# Side-chain replacements in a nanobody designed against a cupin domain-containing protein

The target is a cupin domain-containing protein from the Terrabacteria group: MKIDFDAIPEERLEHFKDGEGCLVAKRYIDDSVTILNGYLEKGSSIGMHGHIGSTETVYVFKGVGKMICDGVEEPMTAGSVSYCPEGHTHSLVNTGDEPLYFMGVVPKVNGN

Starting nanobody, numbered sequentially along the chain: EVQLVESGGGLVQAGGSLRLSCVASGITLSRTFLAWYRQPPGNERDWVATIEIGGTDYADSVKGRFTVSRDNAKNTLYLQMNSLEPEDTATYYCWDVRHIIWGQGTLVTVSS

The two are predicted to dock like this:
């Protein structure tokens, strides 16, 4: 099925997961998956968090940032993909002067 | 006919409370993602609150004052608004991710 993100209104999620600044996101959520299309404003981050009963894949398509994976920093730029397996932690940080645009896909695992 | 009908708006003094309702007809409200938005006079539509499978999210401007909830038996989404401020003056809309539809809205006017 096609998800029409143009028809999904934005959310302004300040200090998301105890991060800094603002995540502007459009989310599709059902019983099996969360799919997020959005951006981190300058100076913003999604706070460090773990995945229990799910995984997350993040695709950055514009901007400059980093993913902190279990405390290890990895650069994220256009075309970068980060995968957080179940039981691991990560945090996405905008390190650039422009918004960091990304898509996040969070499938459930183990029937959760 | 499929529609969302908001009600419960009106004129209230600052510090007052209102409870908004959103009743769906012709469909069952999504159990996975529902939201409230508001549009102040002459301004863009702002996100207010989301209720989804994993919990609730609130805009910082309403956190601690507003509570979103739902009653599946009545096919109804609620927004309890306490400690209302003049800045809360807006038309309030509910939104359902599964049906990608808006209601007509209900006007809330908060006088100082």

All structures are computed, and each outcome comes from a prediction model's scoring of the interface, not from measurement.

## Round 1

Thr32Leu+Glu52Asp leaves the modelled interface about as good as before, and the starting design is retained. In CDR1, Thr32 hydrogen-bonds to the backbone of target Ile29 and rests against target Asp30, whereas leucine finds no steady partner. In CDR2, Asp52 keeps the contact with target Ile29 and adds a salt bridge to target Arg27, so gain and loss may cancel.

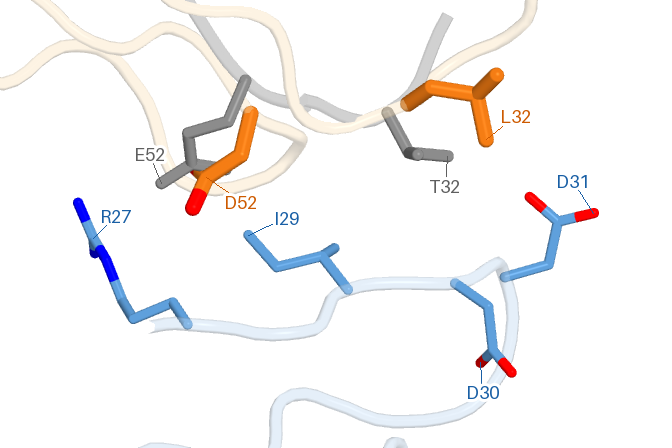
Thr32Leu+Glu52Asp, with old side chains gray, new ones orange, and target Arg27, Ile29, Asp30 and Asp31 blue. These views use one predicted model apiece and draw its polar contacts as dashes; the text counts only contacts that most of the models share.

## Round 2

Ile53Lys+Arg98Asn is far inferior to the starting design by the score. Ile53 in CDR2 only grazes target Ile29, Asp30 and Lys108, while Arg98 in CDR3 lies against target Asp30. The variant cannot be placed reliably, possibly because asparagine lacks the reach and positive charge that suit this acidic site.

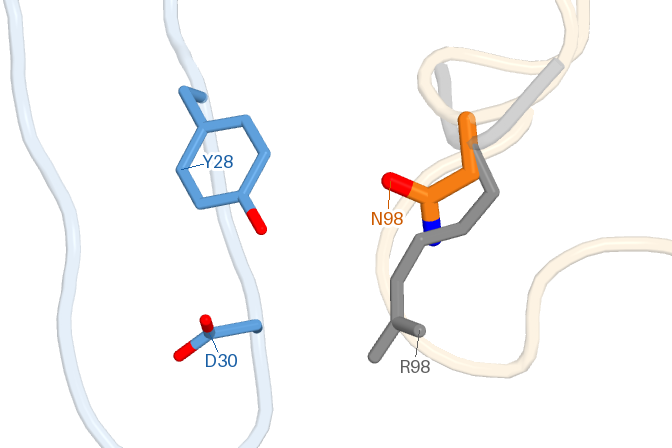
Arg98Asn, overlaid on the earlier pose, near target Tyr28 and Asp30.

## Round 3

With Asp57Gly+Trp95Met, the nanobody is much less likely to bind, by the model. Asp57 in CDR2 touches target Leu13 and pairs with target Arg27, and Trp95 in CDR3 covers target Ile8 and Pro9. No dependable complex emerges, which could reflect loss of the salt bridge, the broad aromatic ring or both.

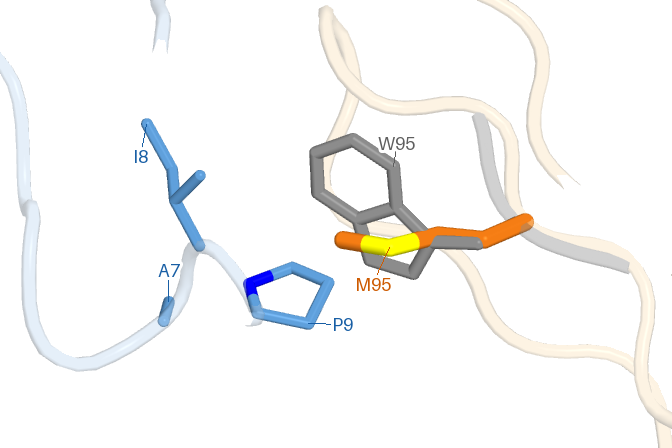
Trp95Met, overlaid on the earlier pose, near target Ala7, Ile8 and Pro9.

## Round 4

Thr32Ala+Glu52Asp is predicted to impair binding severely, leaving the nanobody's placement uncertain. It differs from the round 1 variant only at binder position 32, so alanine is less well tolerated than leucine alongside Asp52. Side-chain bulk may matter, but the contacts do not explain the gap, since leucine makes no steady ones.

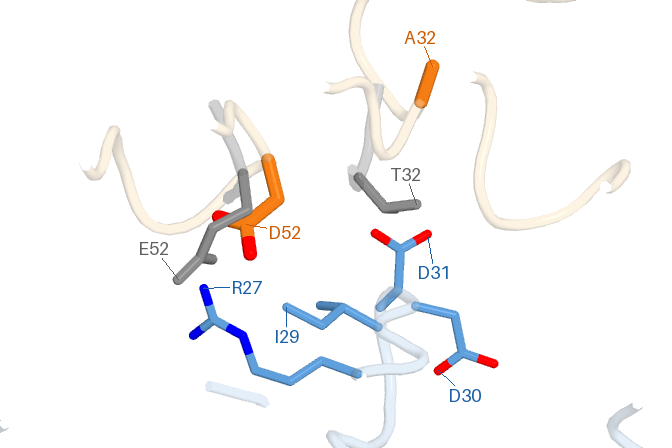
Thr32Ala+Glu52Asp, overlaid on the earlier pose, near target Arg27, Ile29, Asp30 and Asp31.

## Round 5

Under Arg31Ile+Thr50Val, the modelled interface deteriorates sharply. Arg31 in CDR1 forms a salt bridge with target Asp31, and Thr50 in CDR2 hydrogen-bonds to target Glu11. Nonpolar side chains can supply neither interaction, which may be why the model finds no convincing arrangement.

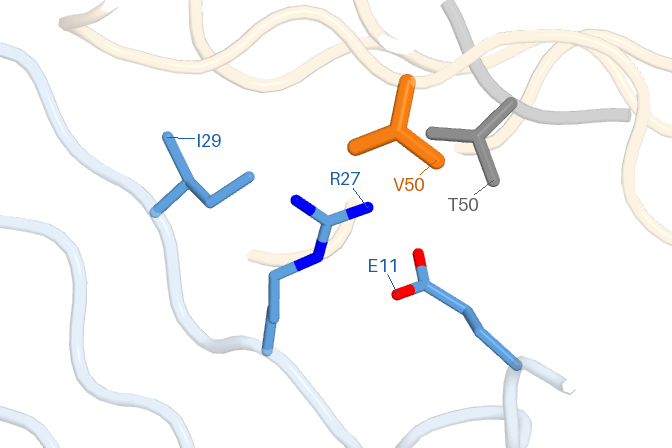
Thr50Val beside target Glu11, Arg27 and Ile29.

## Round 6

Arg31Pro+Ile100Leu is roughly level with the starting design by the score and is not kept. Proline gives up the salt bridge to target Asp31, suggesting that this pairing is dispensable. In CDR3, Ile100 only brushes target Ala7 and Ile8, and leucine likewise just reaches the latter.

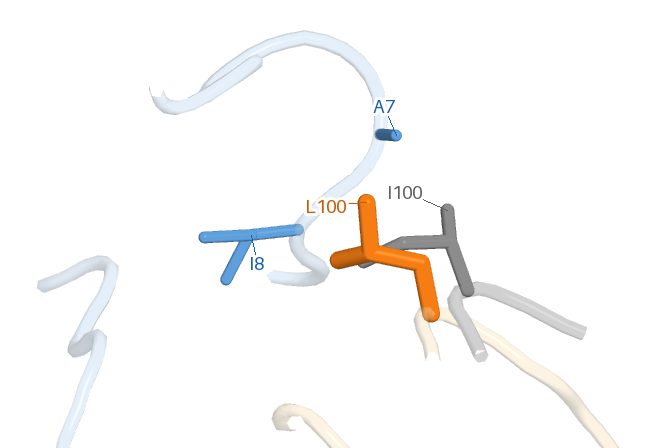
Ile100Leu beside target Ala7 and Ile8.

## Round 7

Val97Thr+Ile100Phe is predicted to improve binding greatly and becomes the best design so far. Both positions lie in CDR3. Val97 leans on target Tyr28, whereas the similarly shaped but polar threonine hydrogen-bonds to the backbone of target Ile29. Phe100 turns a marginal contact into packing against target Ala7, Ile8 and Tyr28. Its larger, flat ring plausibly suits this hydrophobic patch, although the two contributions are not separated.

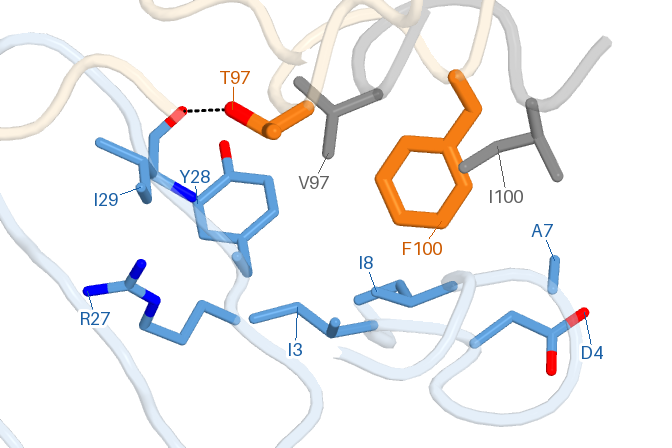
Val97Thr+Ile100Phe among target residues including Ala7, Ile8, Tyr28 and Ile29.

## Round 8

Glu52Ser+Thr97Asp is far inferior by the score to the round 7 design and yields no trustworthy placement. Serine removes the salt bridge that binder Glu52 now makes with target Arg27. Aspartate replaces the threonine bonded to the backbone of target Ile29, and may fit poorly because it is charged and its side chain cannot donate a hydrogen bond.

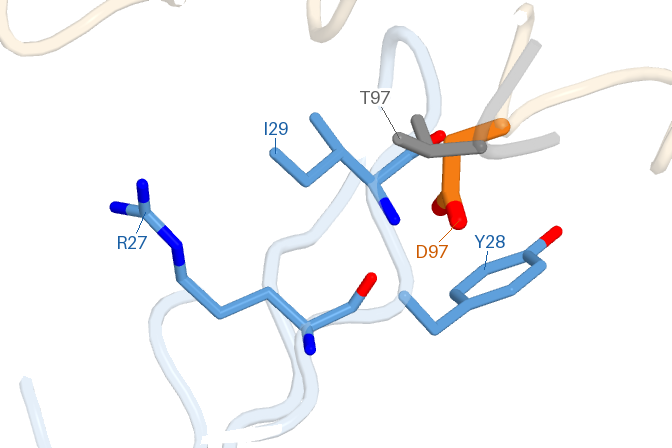
Thr97Asp, overlaid on the earlier pose, near target Arg27, Tyr28 and Ile29.

## Round 9

Arg98Lys+Phe100Ile makes binding less likely, by the model. Lys98 still touches target Asp30 but lacks the salt bridge that arginine makes to target Asp31 in the round 7 design. Ile100 holds target Ile8 while losing target Ala7 and Tyr28. Preserving charge at one site and hydrophobicity at the other thus appears insufficient.

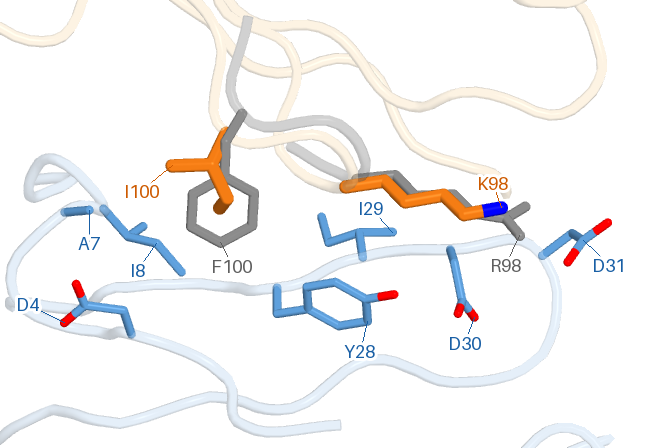
Arg98Lys+Phe100Ile among target residues including Ala7, Ile8, Tyr28, Asp30 and Asp31.

## Round 10

With Arg31Ile+Arg98Leu, the modelled interface deteriorates greatly, and the binding geometry is unresolved. Both binder arginines form salt bridges with target Asp31. Round 6 suggests that Arg31 can be spared, but losing both positive charges beside this acidic residue may be too much.

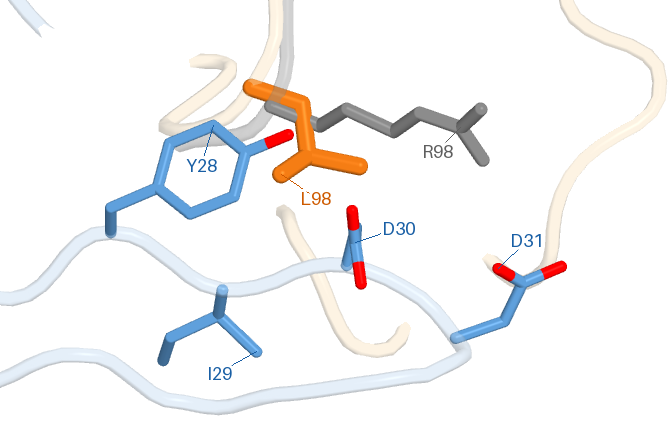
Arg98Leu, overlaid on the earlier pose, near target Tyr28, Ile29, Asp30 and Asp31.

## Round 11

Ile53Ser+Asp57Tyr is superior by the score and is carried forward as the best design so far. In CDR2, Ser53 gives up isoleucine's contact with target Lys108. Tyr57 loses the salt bridge to target Arg27 but spans target Leu13 and, newly, Phe16, a nonpolar surface that probably suits a ring better than a carboxylate. Neither replacement is tested alone.

Elsewhere, binder Thr32 regains its hold on the target's Ile29 backbone and Asp30. Binder Phe33 exchanges contact with target Asp30 for target Glu11, to which framework Trp47 loses a hydrogen bond.

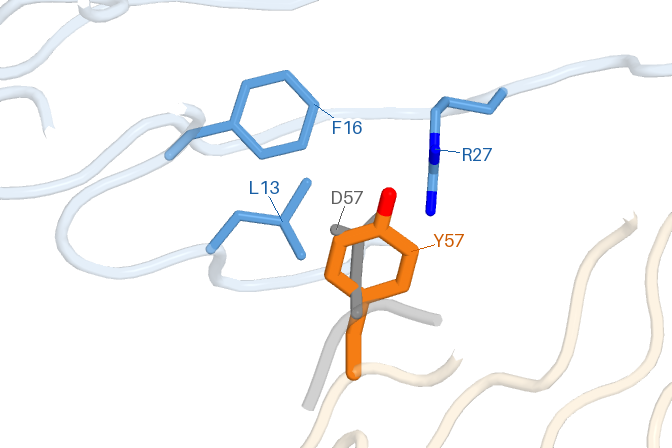
Asp57Tyr beside target Leu13, Phe16 and Arg27.

## Round 12

Phe33Val+Phe100Tyr is predicted to impair binding relative to the round 11 design. Phe33 in CDR1 covers target Glu11, Arg27 and Ile29, and the smaller valine reaches only the last. Tyr100 keeps target Ala7 and Ile8 and hydrogen-bonds to the backbone of target Asp4, but leaves target Tyr28. The new bond apparently fails to offset the lost packing.

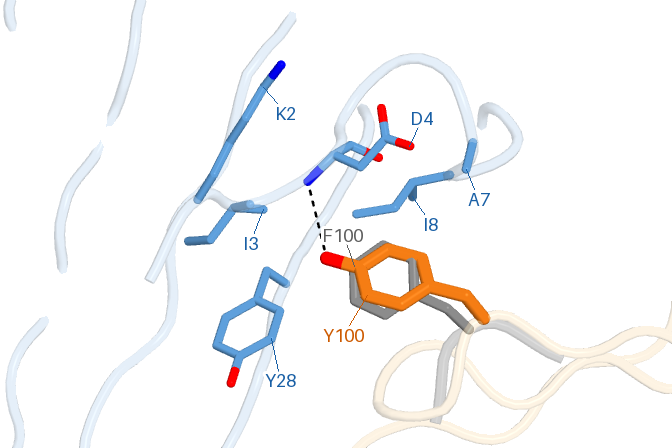
Phe100Tyr among target residues including Asp4, Ala7, Ile8 and Tyr28.

## Round 13

The Thr97Ser+Phe100Ile variant is much less likely to bind, by the model. In the best design so far, Thr97 nestles against target Ile8 and Tyr28; serine, lacking its methyl group, merely skims target Arg27, Tyr28 and Ile29. Ile100 scarcely reaches target Ala7, and binder Thr50 loses its packing against target Glu11. Shrinking both CDR3 residues probably leaves their shared hydrophobic patch poorly covered.

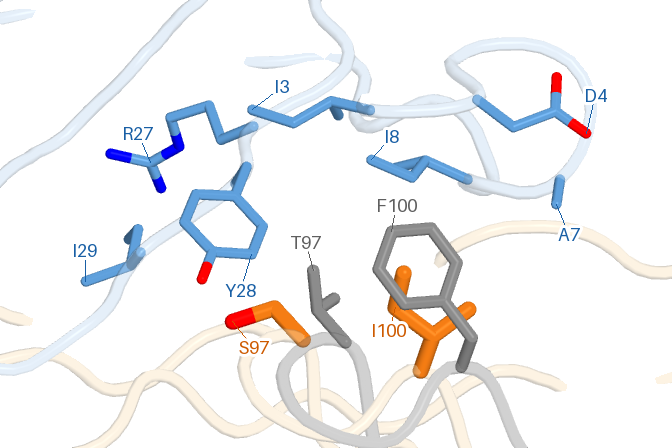
Thr97Ser+Phe100Ile among target residues including Ala7, Ile8, Arg27, Tyr28 and Ile29.

## Round 14

Phe33Ser+Phe100Val proves far inferior by the score, and the model cannot settle on a complex. The binder loses one ring over target Glu11, Arg27 and Ile29 and another over target Ala7, Ile8 and Tyr28. Such small substitutes presumably cannot fill the space.

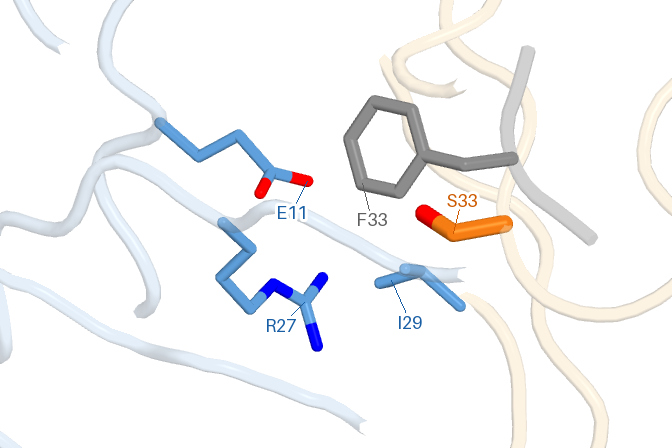
Phe33Ser beside target Glu11, Arg27 and Ile29.

## Round 15

For Thr50Val+Arg98Asp, the prediction is severely impaired binding, with no reliable placement. Valine lacks the hydroxyl for binder Thr50's hydrogen bond to target Glu11, and Asp98 would bring a like charge up to target Asp30. Thr50Val also features in the steep decline of round 5, but never appears alone.

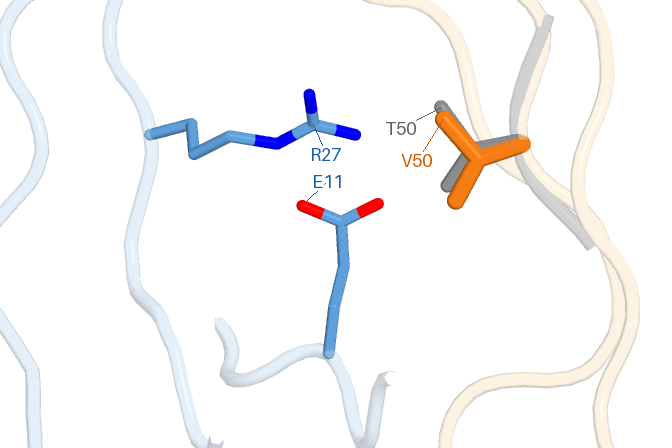
Thr50Val, overlaid on the earlier pose, near target Glu11 and Arg27.

## Round 16

With Thr32Lys+Phe100Tyr, the modelled interface deteriorates. Lys32 gains a salt bridge to target Asp31, but forfeits the hydrogen bond to the backbone of target Ile29 and approaches the positively charged target Lys108. Tyr100 again trades target Tyr28 for target Asp4. Either exchange could account for the decline.

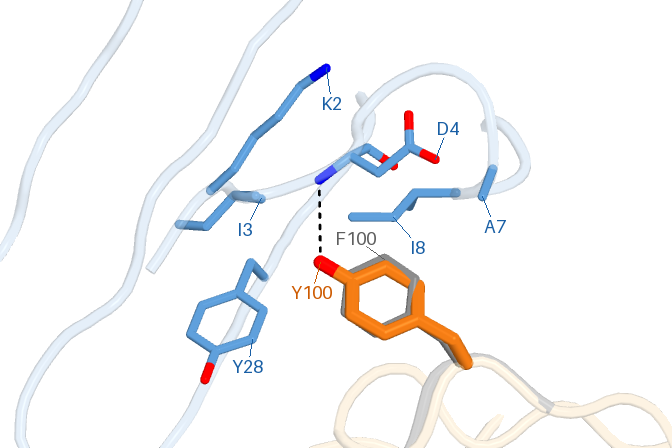
Phe100Tyr with nearby target residues, including Asp4, Ala7, Ile8 and Tyr28.

## Round 17

Tyr57Leu+Phe100Gln is inferior by the score. Leu57 makes only glancing contact with target Leu13, Phe16 and Arg27, and the polar Gln100 retains just target Ile8. Binder Arg31 gains a salt bridge to target Asp31 and binder Thr97 a contact with target Ile29, but binder Thr32 and Phe33 lose their round 11 gains. The two rings may therefore help seat CDR1 as well.

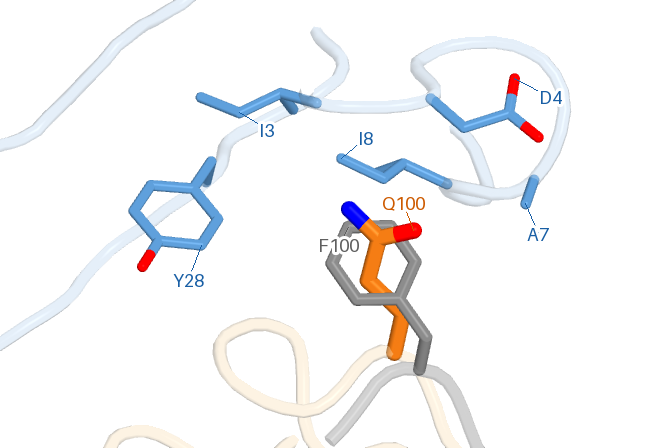
Phe100Gln among target residues including Ala7, Ile8 and Tyr28.

## The final design and what the target favors

The best design overall comes from round 11, carries Ile53Ser+Asp57Tyr+Val97Thr+Ile100Phe, and is far superior to the start by the score, with a confidently predicted interface.

Final sequence: EVQLVESGGGLVQAGGSLRLSCVASGITLSRTFLAWYRQPPGNERDWVATIESGGTYYADSVKGRFTVSRDNAKNTLYLQMNSLEPEDTATYYCWDTRHFIWGQGTLVTVSS

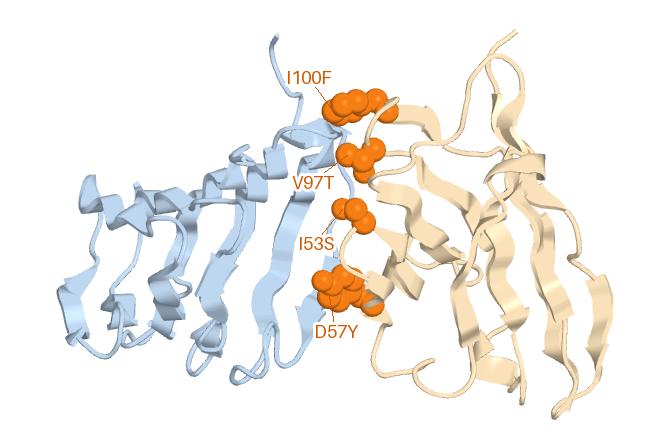
The final complex, with the target pale blue, the binder pale orange and side chains that differ from the start as orange spheres.

The predictions favor aromatic rings at three binder positions: Phe100 against target Ala7, Ile8 and Tyr28; Tyr57 against target Leu13 and Phe16; and Phe33 across target Glu11, Arg27 and Ile29. Binder Trp95 and the unvaried framework residues Tyr37, Trp47 and Trp102 cover the target from Ile8 to Leu13.

Around these, the model favors threonine at binder positions 32 and 50, hydrogen-bonding to the target's Ile29 backbone and Glu11 respectively, and at 97, against target Ile8 and Tyr28. It also favors complementary charges, with binder Glu52 at target Arg27 and binder Arg98 by target Asp30.

Because replacements come in pairs, individual preferences remain inferences. The predictions argue against shrinking the aromatic side chains, adding a hydroxyl to Phe100, putting alanine at 32, valine at 50 or serine or aspartate at 97, and removing the positive charge at binder position 98.